Q: The target is an exonuclease domain-containing protein from Mytilus, possibly just one domain of it.

Target sequence: MWDEKIQPIHVMPLQPITPGASKVTGLTRIGNVLYRNGTPVPYQNKEECLKEFISWLPENAVLFGHNIKSFDTKIIIQALTEEDLLNGFKAKCNGFVDTLHVFRAAYPERKSEKKSFKQEELVKDFLGENFTYDAHNALGDVLALQELFGKAGFSLAHLQPHSFSVDFAYQTLINIEISNTNYESLKLLPISAGMTKKMAKSGLNIQHLKLAFRRGGVDGVCNVMSEENNGKVRVTKNKRF

Starting minibinder sequence: MDDDDRDDDDDDDDDDDDDDAFLAAPPPFPDDLDGLELAFLSSRPGELVAEDPKNDVFVLPFDPRR

Predicted complex (target, then binder):
């Protein structure tokens, strides 16, 4: 049952809203007024909105979501970190569970049958073809996920392997930012985008490659690229670059 | 059809780095979910929505562009 207390809260964007983003969201900014589909709407600053979110959370919360490990947690952890609210959030939230990975582990036959793990397809298969929800907004997604999760009936043993802490989510975000910085330093090299991503994620940037070359030429670079740590190869065992 | 829905397809593979990372293991995960309060989270362009066990909903507007 929908609670009458549900109110949309808008945050004023720091940058102009692009025409493409406006078409998707219905939001436009003219001066200091935010509009939704041509009607002025109230807004809060980002810090106030995040503080209200933290206050809203139950104690000892765990946040469940579909594919949140690589998507939603990046968004929320980034916003909390930017406003110096991550510690306040950690006081309420003990961690996250990514339901995409839960379903992948529990229903491996879906992969062999070429069935999707997208939320919409899981909803059709578990709740029936006649179950409909608004897949165009996050509210519809959350409500459908709640129904889907209830139908699936997962035990704690199914859930715990796919759980992760707030600290893990923060470290993941930091590693992504480092990887992106490394990638930018390497992207002008005459190598594939895939190889460049592997190098960047492994901690390498252009300065590391320059140093390796100064010490050992091509062999120096190959050695760095083929390094192993705990049985994992840094980039490649291939001796051609 | 919203182009942002395509992000779900691309995200299926992006988190594998945590288990195969050359550099460092992620921080330890808590061993026990029992006794915790479950809430649901989802995002779309311009919003993030959470729902708690009592079916209260919180909407947090975000610009997901990066």
């Amino acid at each position: 049952m929908w609670d009458e207390k549900i109110q949309p809260i808008h945050v004023m964007p720091l940058q102009p809203i692009t025409p493409g983003a406006s078409k998707v969201t219905g939001l436009t900014r003219i001066g200091n007024v935010l509009y939704r589909n041509g009607t002025p709407v109230p807004y809060q600053n980002k810090e106030e909105c995040l503080k209200e979110f933290i206050s809203w959370l139950p104690e000892n919360a765990v946040l469940f979501g579909h594919n949140i490990k690589s998507f939603d947690t990046k968004i929320i952890i980034q916003a909390l970190t930017e406003e110096d609210l991550l510690n306040g959030f950690k006081a309420k939230c003990n961690g996250f569970v990514d339901t995409l990975h839960v379903f992948r582990a529990a229903y491996p036959e879906r992969k062999s049958e070429k069935k999707s793990f997208k939320q919409e397809e899981l909803v059709k298969d578990f709740l029936g073809e006649n179950f409909t929800y608004d897949a165009h907004n996050a509210l519809g997604d959350v409500l459908a996920l709640q129904e889907l999760f209830g139908k699936a009936g997962f035990s704690l043993a199914h859930l715990q392997p796919h759980s992760f802490s707030v600290d893990f989510a923060y470290q993941t975000l930091i590693n992504i930012e480092i990887s992106n910085t490394n990638y930018e330093s390497l992207k002008l090299l005459p190598i594939s985008a895939g190889m460049t991503k592997k190098m960047a994620k492994s901690g390498l940037n252009i300065q590391h490659l320059k140093l390796a070359f100064r010490r050992g030429g091509v062999d120096g670079v190959c050695n760095v690229m083929s390094e192993e740590n705990n049985g994992k190869v840094r980039v490649t065992k291939n001796k051609r670059f | 059809m919203d182009d942002d829905d395509r992000d779900d397809d691309d995200d299926d593979d992006d988190d594998d780095d945590d288990d195969d990372a050359f550099l460092a293991a992620p921080p330890p995960f808590p061993d026990d979910l029992d006794g915790l309060e479950l809430a649901f989270l989802s995002s779309r362009p311009g919003e993030l929505v959470a729902e708690d066990p009592k079916n209260d909903v919180f909407v947090l507007p975000f610009d997901p562009r990066r």

A: All structures and binding effects described here are predictions, and none are measured.

Q: The first step is F29L, in a binder loop. What does it do?

A: F29 has no dependable contacts, because the starting design cannot be placed on the target with confidence. The variant is neither a better nor a poorer predicted binder, so the start remains the running best. L29 rests against the target's S163, with no evident benefit.

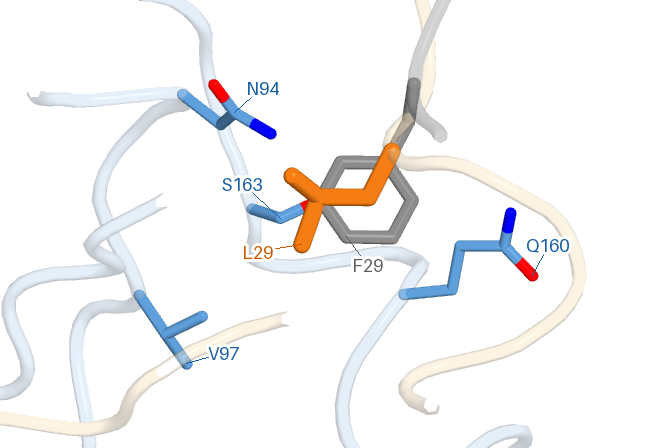
F29L near target N94, V97, Q160 and S163, with the old binder overlaid on the new pose, the old side chain gray, the new one orange and target residues blue. Only one of the repeated predictions is pictured each time, with dashes for its possible hydrogen bonds; a bond that most other predictions lack is treated as absent in the text.

Q: What about D7Y and D18E in the binder's helices, with S43L in its first strand?

A: None of the old residues has a known partner. Predicted binding is about the same, and the edits are dropped. The pose stays uncertain, leaving no contacts to interpret.

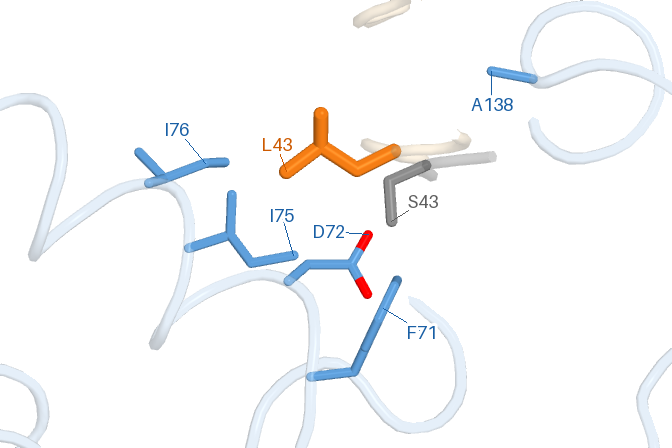
S43L with target F71, D72, I75, I76 and A138.

Q: And D56H, in the binder's third strand?

A: D56 has no reliable position against the target. The variant is a comparable predicted binder and is set aside. Removing this negative charge does not settle the pose.

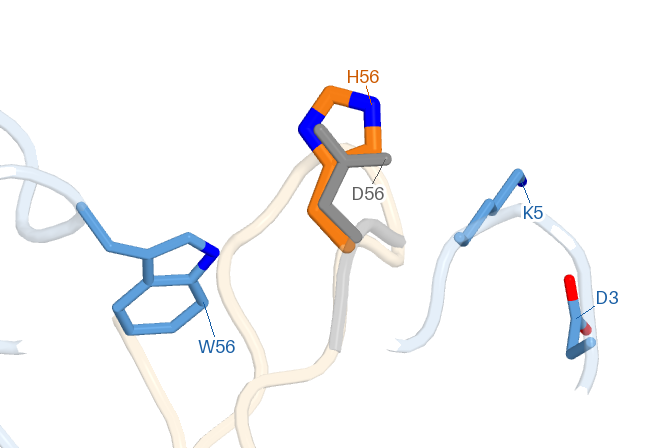
D56H with target D3, K5 and W56.

Q: How do the loop edits L33T and P45Q fare?

A: The contacts of binder L33 and P45 are unknown at this stage. The pair gives a poorer predicted binder and is discarded. With the placement still unresolved, neither edit can be singled out.

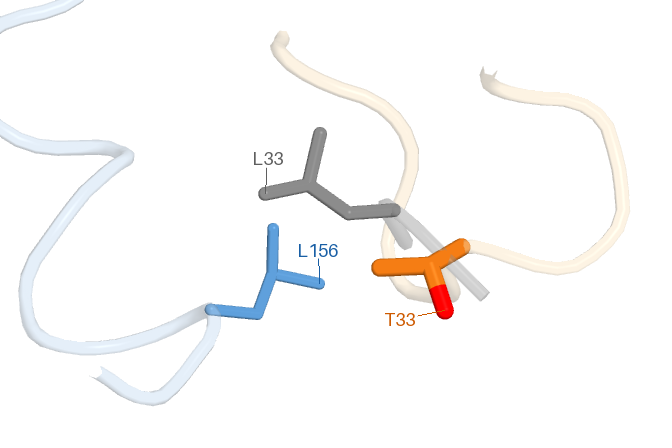
L33T near target L156, with the old binder overlaid on the new pose.

Q: What does F58R do in the third strand?

A: Binder F58 has no established partners in the start. This variant is a poorer predicted binder and is not kept. Trading an aromatic ring for a charge could cost hydrophobic packing, but no trustworthy pose supports that guess.

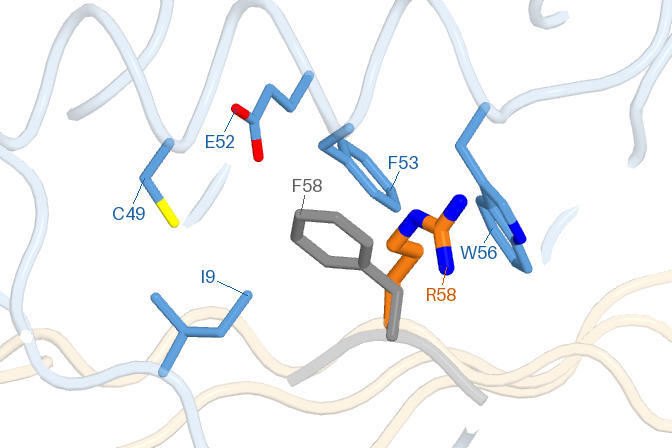
F58R with target I9, C49, E52, F53 and W56.

Q: And A39Y, in the first strand?

A: What binder A39 touches is likewise unclear. The result is a poorer predicted binder, so alanine stays. Tyrosine may be too bulky, though the pose is too uncertain to tell.

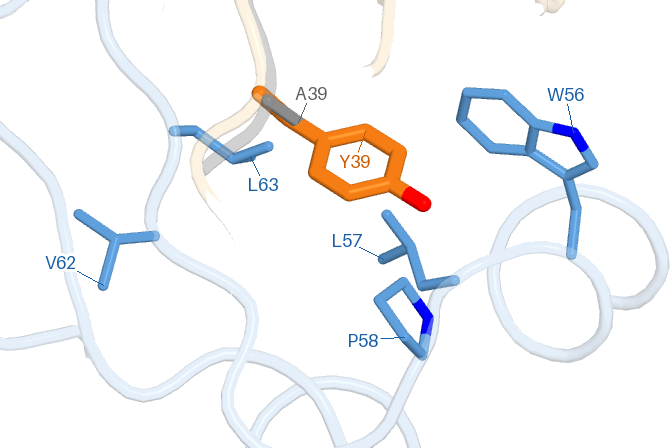
A39Y with target W56, L57, P58, V62 and L63.

Q: What comes of D2G, D15A and D19Q, in the binder's acidic opening stretch?

A: These aspartates have no dependable contacts. Predicted binding is essentially unchanged, and the start remains the running best. Trimming the charge here still leaves the binder without a clear placement.

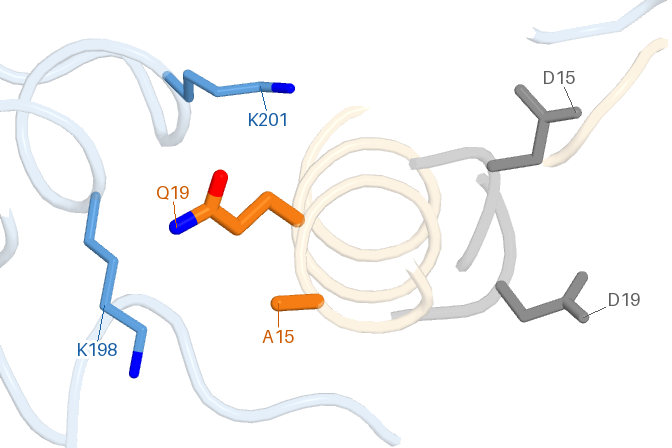
D19Q and D15A near target K198 and K201, with the old binder overlaid on the new pose.

Q: How about A25S in a loop, with P61Y in the third strand?

A: Neither old residue can be located reliably on the target. Together the edits make a better predicted binder, which becomes the running best.

A defined pose appears. Binder Y61 packs against target P8, H10 and R36, hydrogen bonds to R36, and pairs its backbone with target I9 and V11. Binder S25 makes no consistent contact. Proline lacks the backbone NH used in strand pairing, so replacing it plausibly lets this strand join the target's, although the edits are not tested separately.

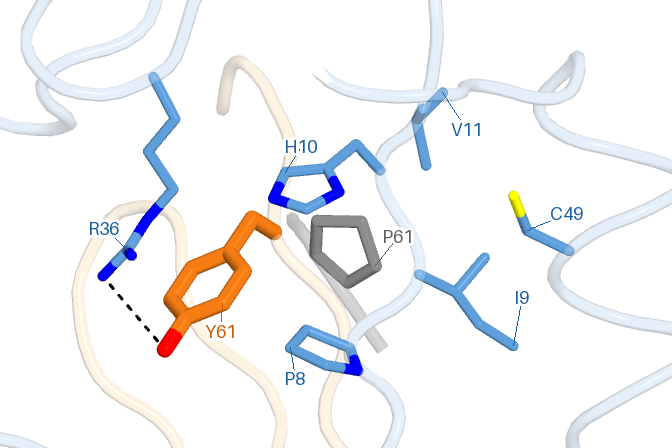
P61Y with target P8, I9, H10, V11, R36 and C49.

Q: What happens with P27I, in a binder loop?

A: P27 only grazes target F168. The variant is a better predicted binder and takes over as the running best.

The pose shifts, and I27 nestles among target V62, N94, G95, S163, F164 and S165, with backbone hydrogen bonds to Q160 and S163. Binder A24, P26 and F29 gain packing on target F168, Q160 and L156, respectively, while binder F22 leaves target E227, E228 and N229. The branched hydrophobic side chain and freer backbone probably help anchor the loop.

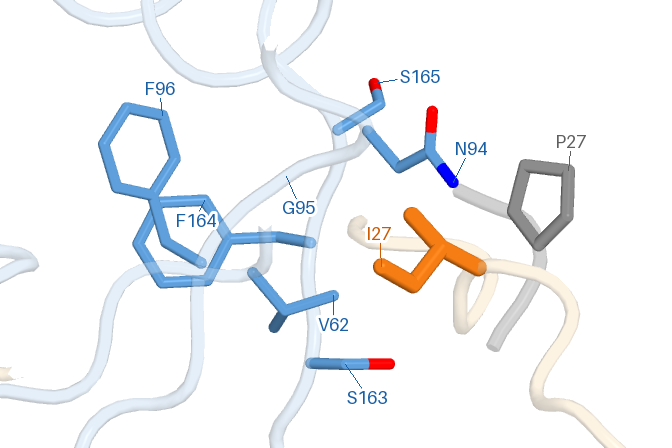
P27I with target V62, N94, G95, F96, S163, F164 and S165, the old binder overlaid on the new pose.

Q: What does F29L do on this running best?

A: Binder F29 now lies against target L156, L159, Q160 and S163. The variant is an equivalent predicted binder, so phenylalanine stays.

L29 keeps those partners except S163. Elsewhere, binder A39 and E51 reach target W56 and L143, and binder R44 hydrogen bonds to the backbone of target N137. Either hydrophobic side chain seems adequate for this leucine-lined patch.

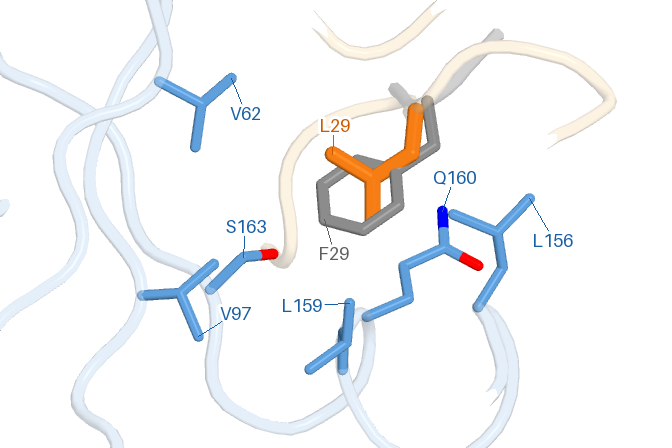
F29L with target V62, V97, L156, L159, Q160 and S163.

Q: What about F22Y, A39V and D56R together?

A: Binder F22 has no persistent contact, A39 pairs its backbone with target V62 and F64, and D56 touches target K5. The combination is a better predicted binder, and all three edits carry forward.

Y22 still has no regular partner. V39 keeps the pairing and adds packing on target W56, P58 and L63. Binder R56 lies against target W56 and hydrogen bonds to its backbone. Binder L41, R44 and V57 gain contacts with target D72, N137 and Q7, respectively, while Y61 loses target P8. Valine suits strands and may fill a space too small for the earlier tyrosine, but no edit here can be credited alone.

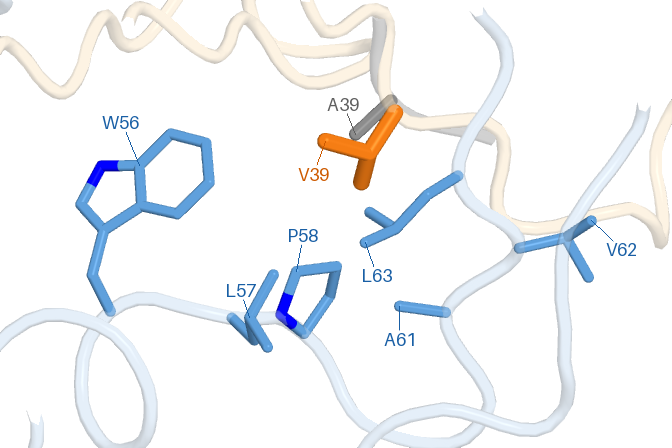
A39V with target W56, L57, P58, A61, V62 and L63.

Q: And S42D, in the first strand?

A: Binder S42 hydrogen bonds to target D141. Aspartate makes a poorer predicted binder, so serine is retained.

D42 touches target A138 and D141, placing its negative charge close to both D72 and D141 of the target. Repulsion is the likely cause, and a new contact between binder R65 and target T18 does not make up the difference.

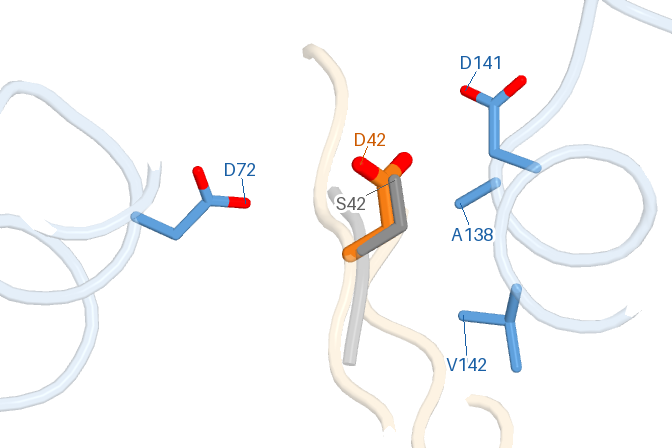
S42D with target D72, A138, D141 and V142.

Q: How do E37V, just before the first strand, and R66W, at the binder's C-terminus, turn out?

A: E37 packs against target P58 and N60 and pairs its backbone with V62, while R66 only brushes target P13 and K46. This design is a better predicted binder and becomes the running best.

V37 keeps its predecessor's contacts and adds target A61. W66 settles against target V11, K46, L50 and A79. Binder D52 gains target P58, binder R65 swaps target A21 for a hydrogen bond to the P16 backbone, and binder N55 loses its hydrogen bond to target Q146. Both edits replace a charge with a hydrophobic group, which probably improves burial, but their shares are unknown.

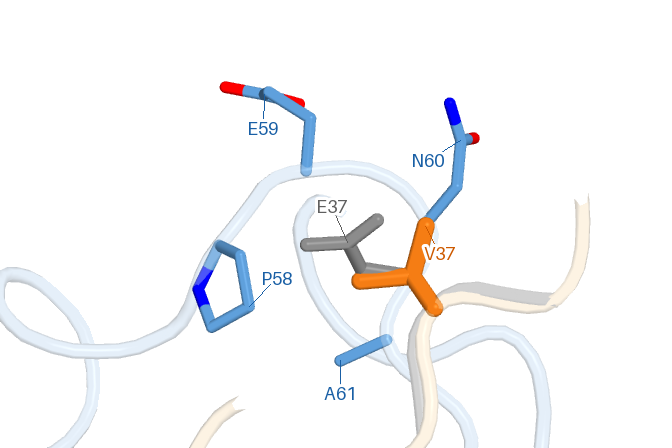
E37V with target P58, E59, N60 and A61.

Q: What follows from V57A and F58Y in the third strand?

A: Binder V57 packs on target I6 and pairs its backbone with K5 and Q7. Binder F58 sits among target I9, E52, F53 and W56. The outcome is a poorer predicted binder, and both edits are dropped.

A57 keeps the pairing but loses I6, while Y58 keeps the ring's contacts and adds target Q7. Binder A50 and E51 gain target F53 and V142, but binder L41 and D52 lose target I76 and P58. The cost could come from alanine's reduced packing, from a hydroxyl in a largely hydrophobic site, or from both.

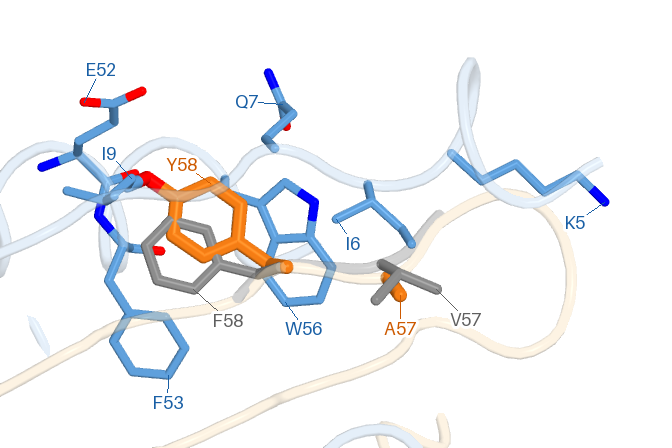
F58Y and V57A with target K5, I6, Q7, I9, E52, F53 and W56.

Q: What does S42Y do?

A: Binder S42 again starts with its hydrogen bond to target D141. The variant is about as good a predicted binder, and the running best stands.

Y42 trades that bond for packing on target A138, D141 and V142, while binder R44 loses target H136. Since a large neutral ring is tolerated, the earlier aspartate's trouble is probably charge rather than size.

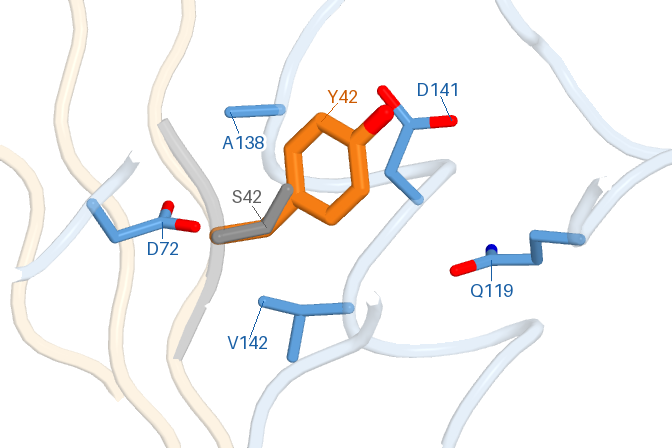
S42Y with target D72, Q119, A138, D141 and V142.

Q: Which design is best overall?

A: The one from the E37V and R66W step, which also carries F22Y, A25S, P27I, A39V, D56R and P61Y. It is a far better predicted binder than the start, with a confidently modelled interface.

Final sequence: MDDDDRDDDDDDDDDDDDDDAYLASPIPFPDDLDGLVLVFLSSRPGELVAEDPKNRVFVLYFDPRW

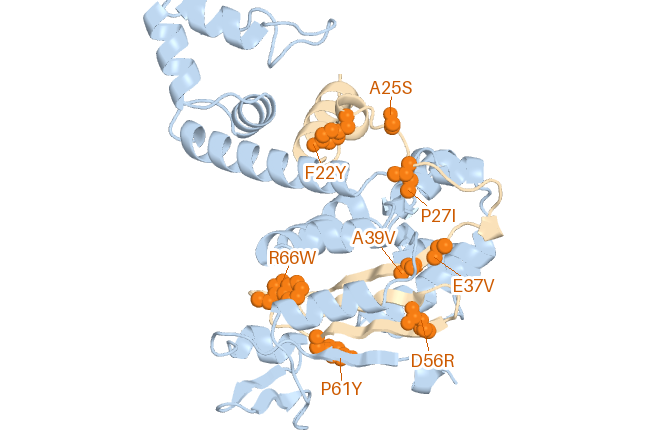
The whole final complex, with the target pale blue, the binder pale orange and side chains that differ from the start as orange spheres.

Q: What does this target want from a binder?

A: The predictions favor backbone pairing along two target stretches: binder V57, V59 and Y61 with target K5 to V11, and binder V37, V39 and L41 with target V62 and F64.

They also favor hydrophobic side chains around that pairing. Binder I27, near target V62 and F164, has the clearest support, since that edit stands alone. Phenylalanine or leucine serves at binder 29. Valines at 37 and 39, arginine at 56, tyrosine at 61 and tryptophan at 66 fit their sites, though each arrives alongside other edits. Binder F40 covers target F64, L145 and F149, while V57 and F58 appear worth preserving.

By the target's acidic D72 and D141, the modelled interface uses hydrogen bonds from binder S42 and S43 and a salt bridge from R44, with tyrosine also tolerated at 42.

The predictions argue against a negative charge at binder 42, proline at 27 and probably 61, and V57A combined with F58Y. Tyrosine at 39, arginine at 58 and L33T with P45Q also look unfavorable, though that evidence comes from uncertain poses.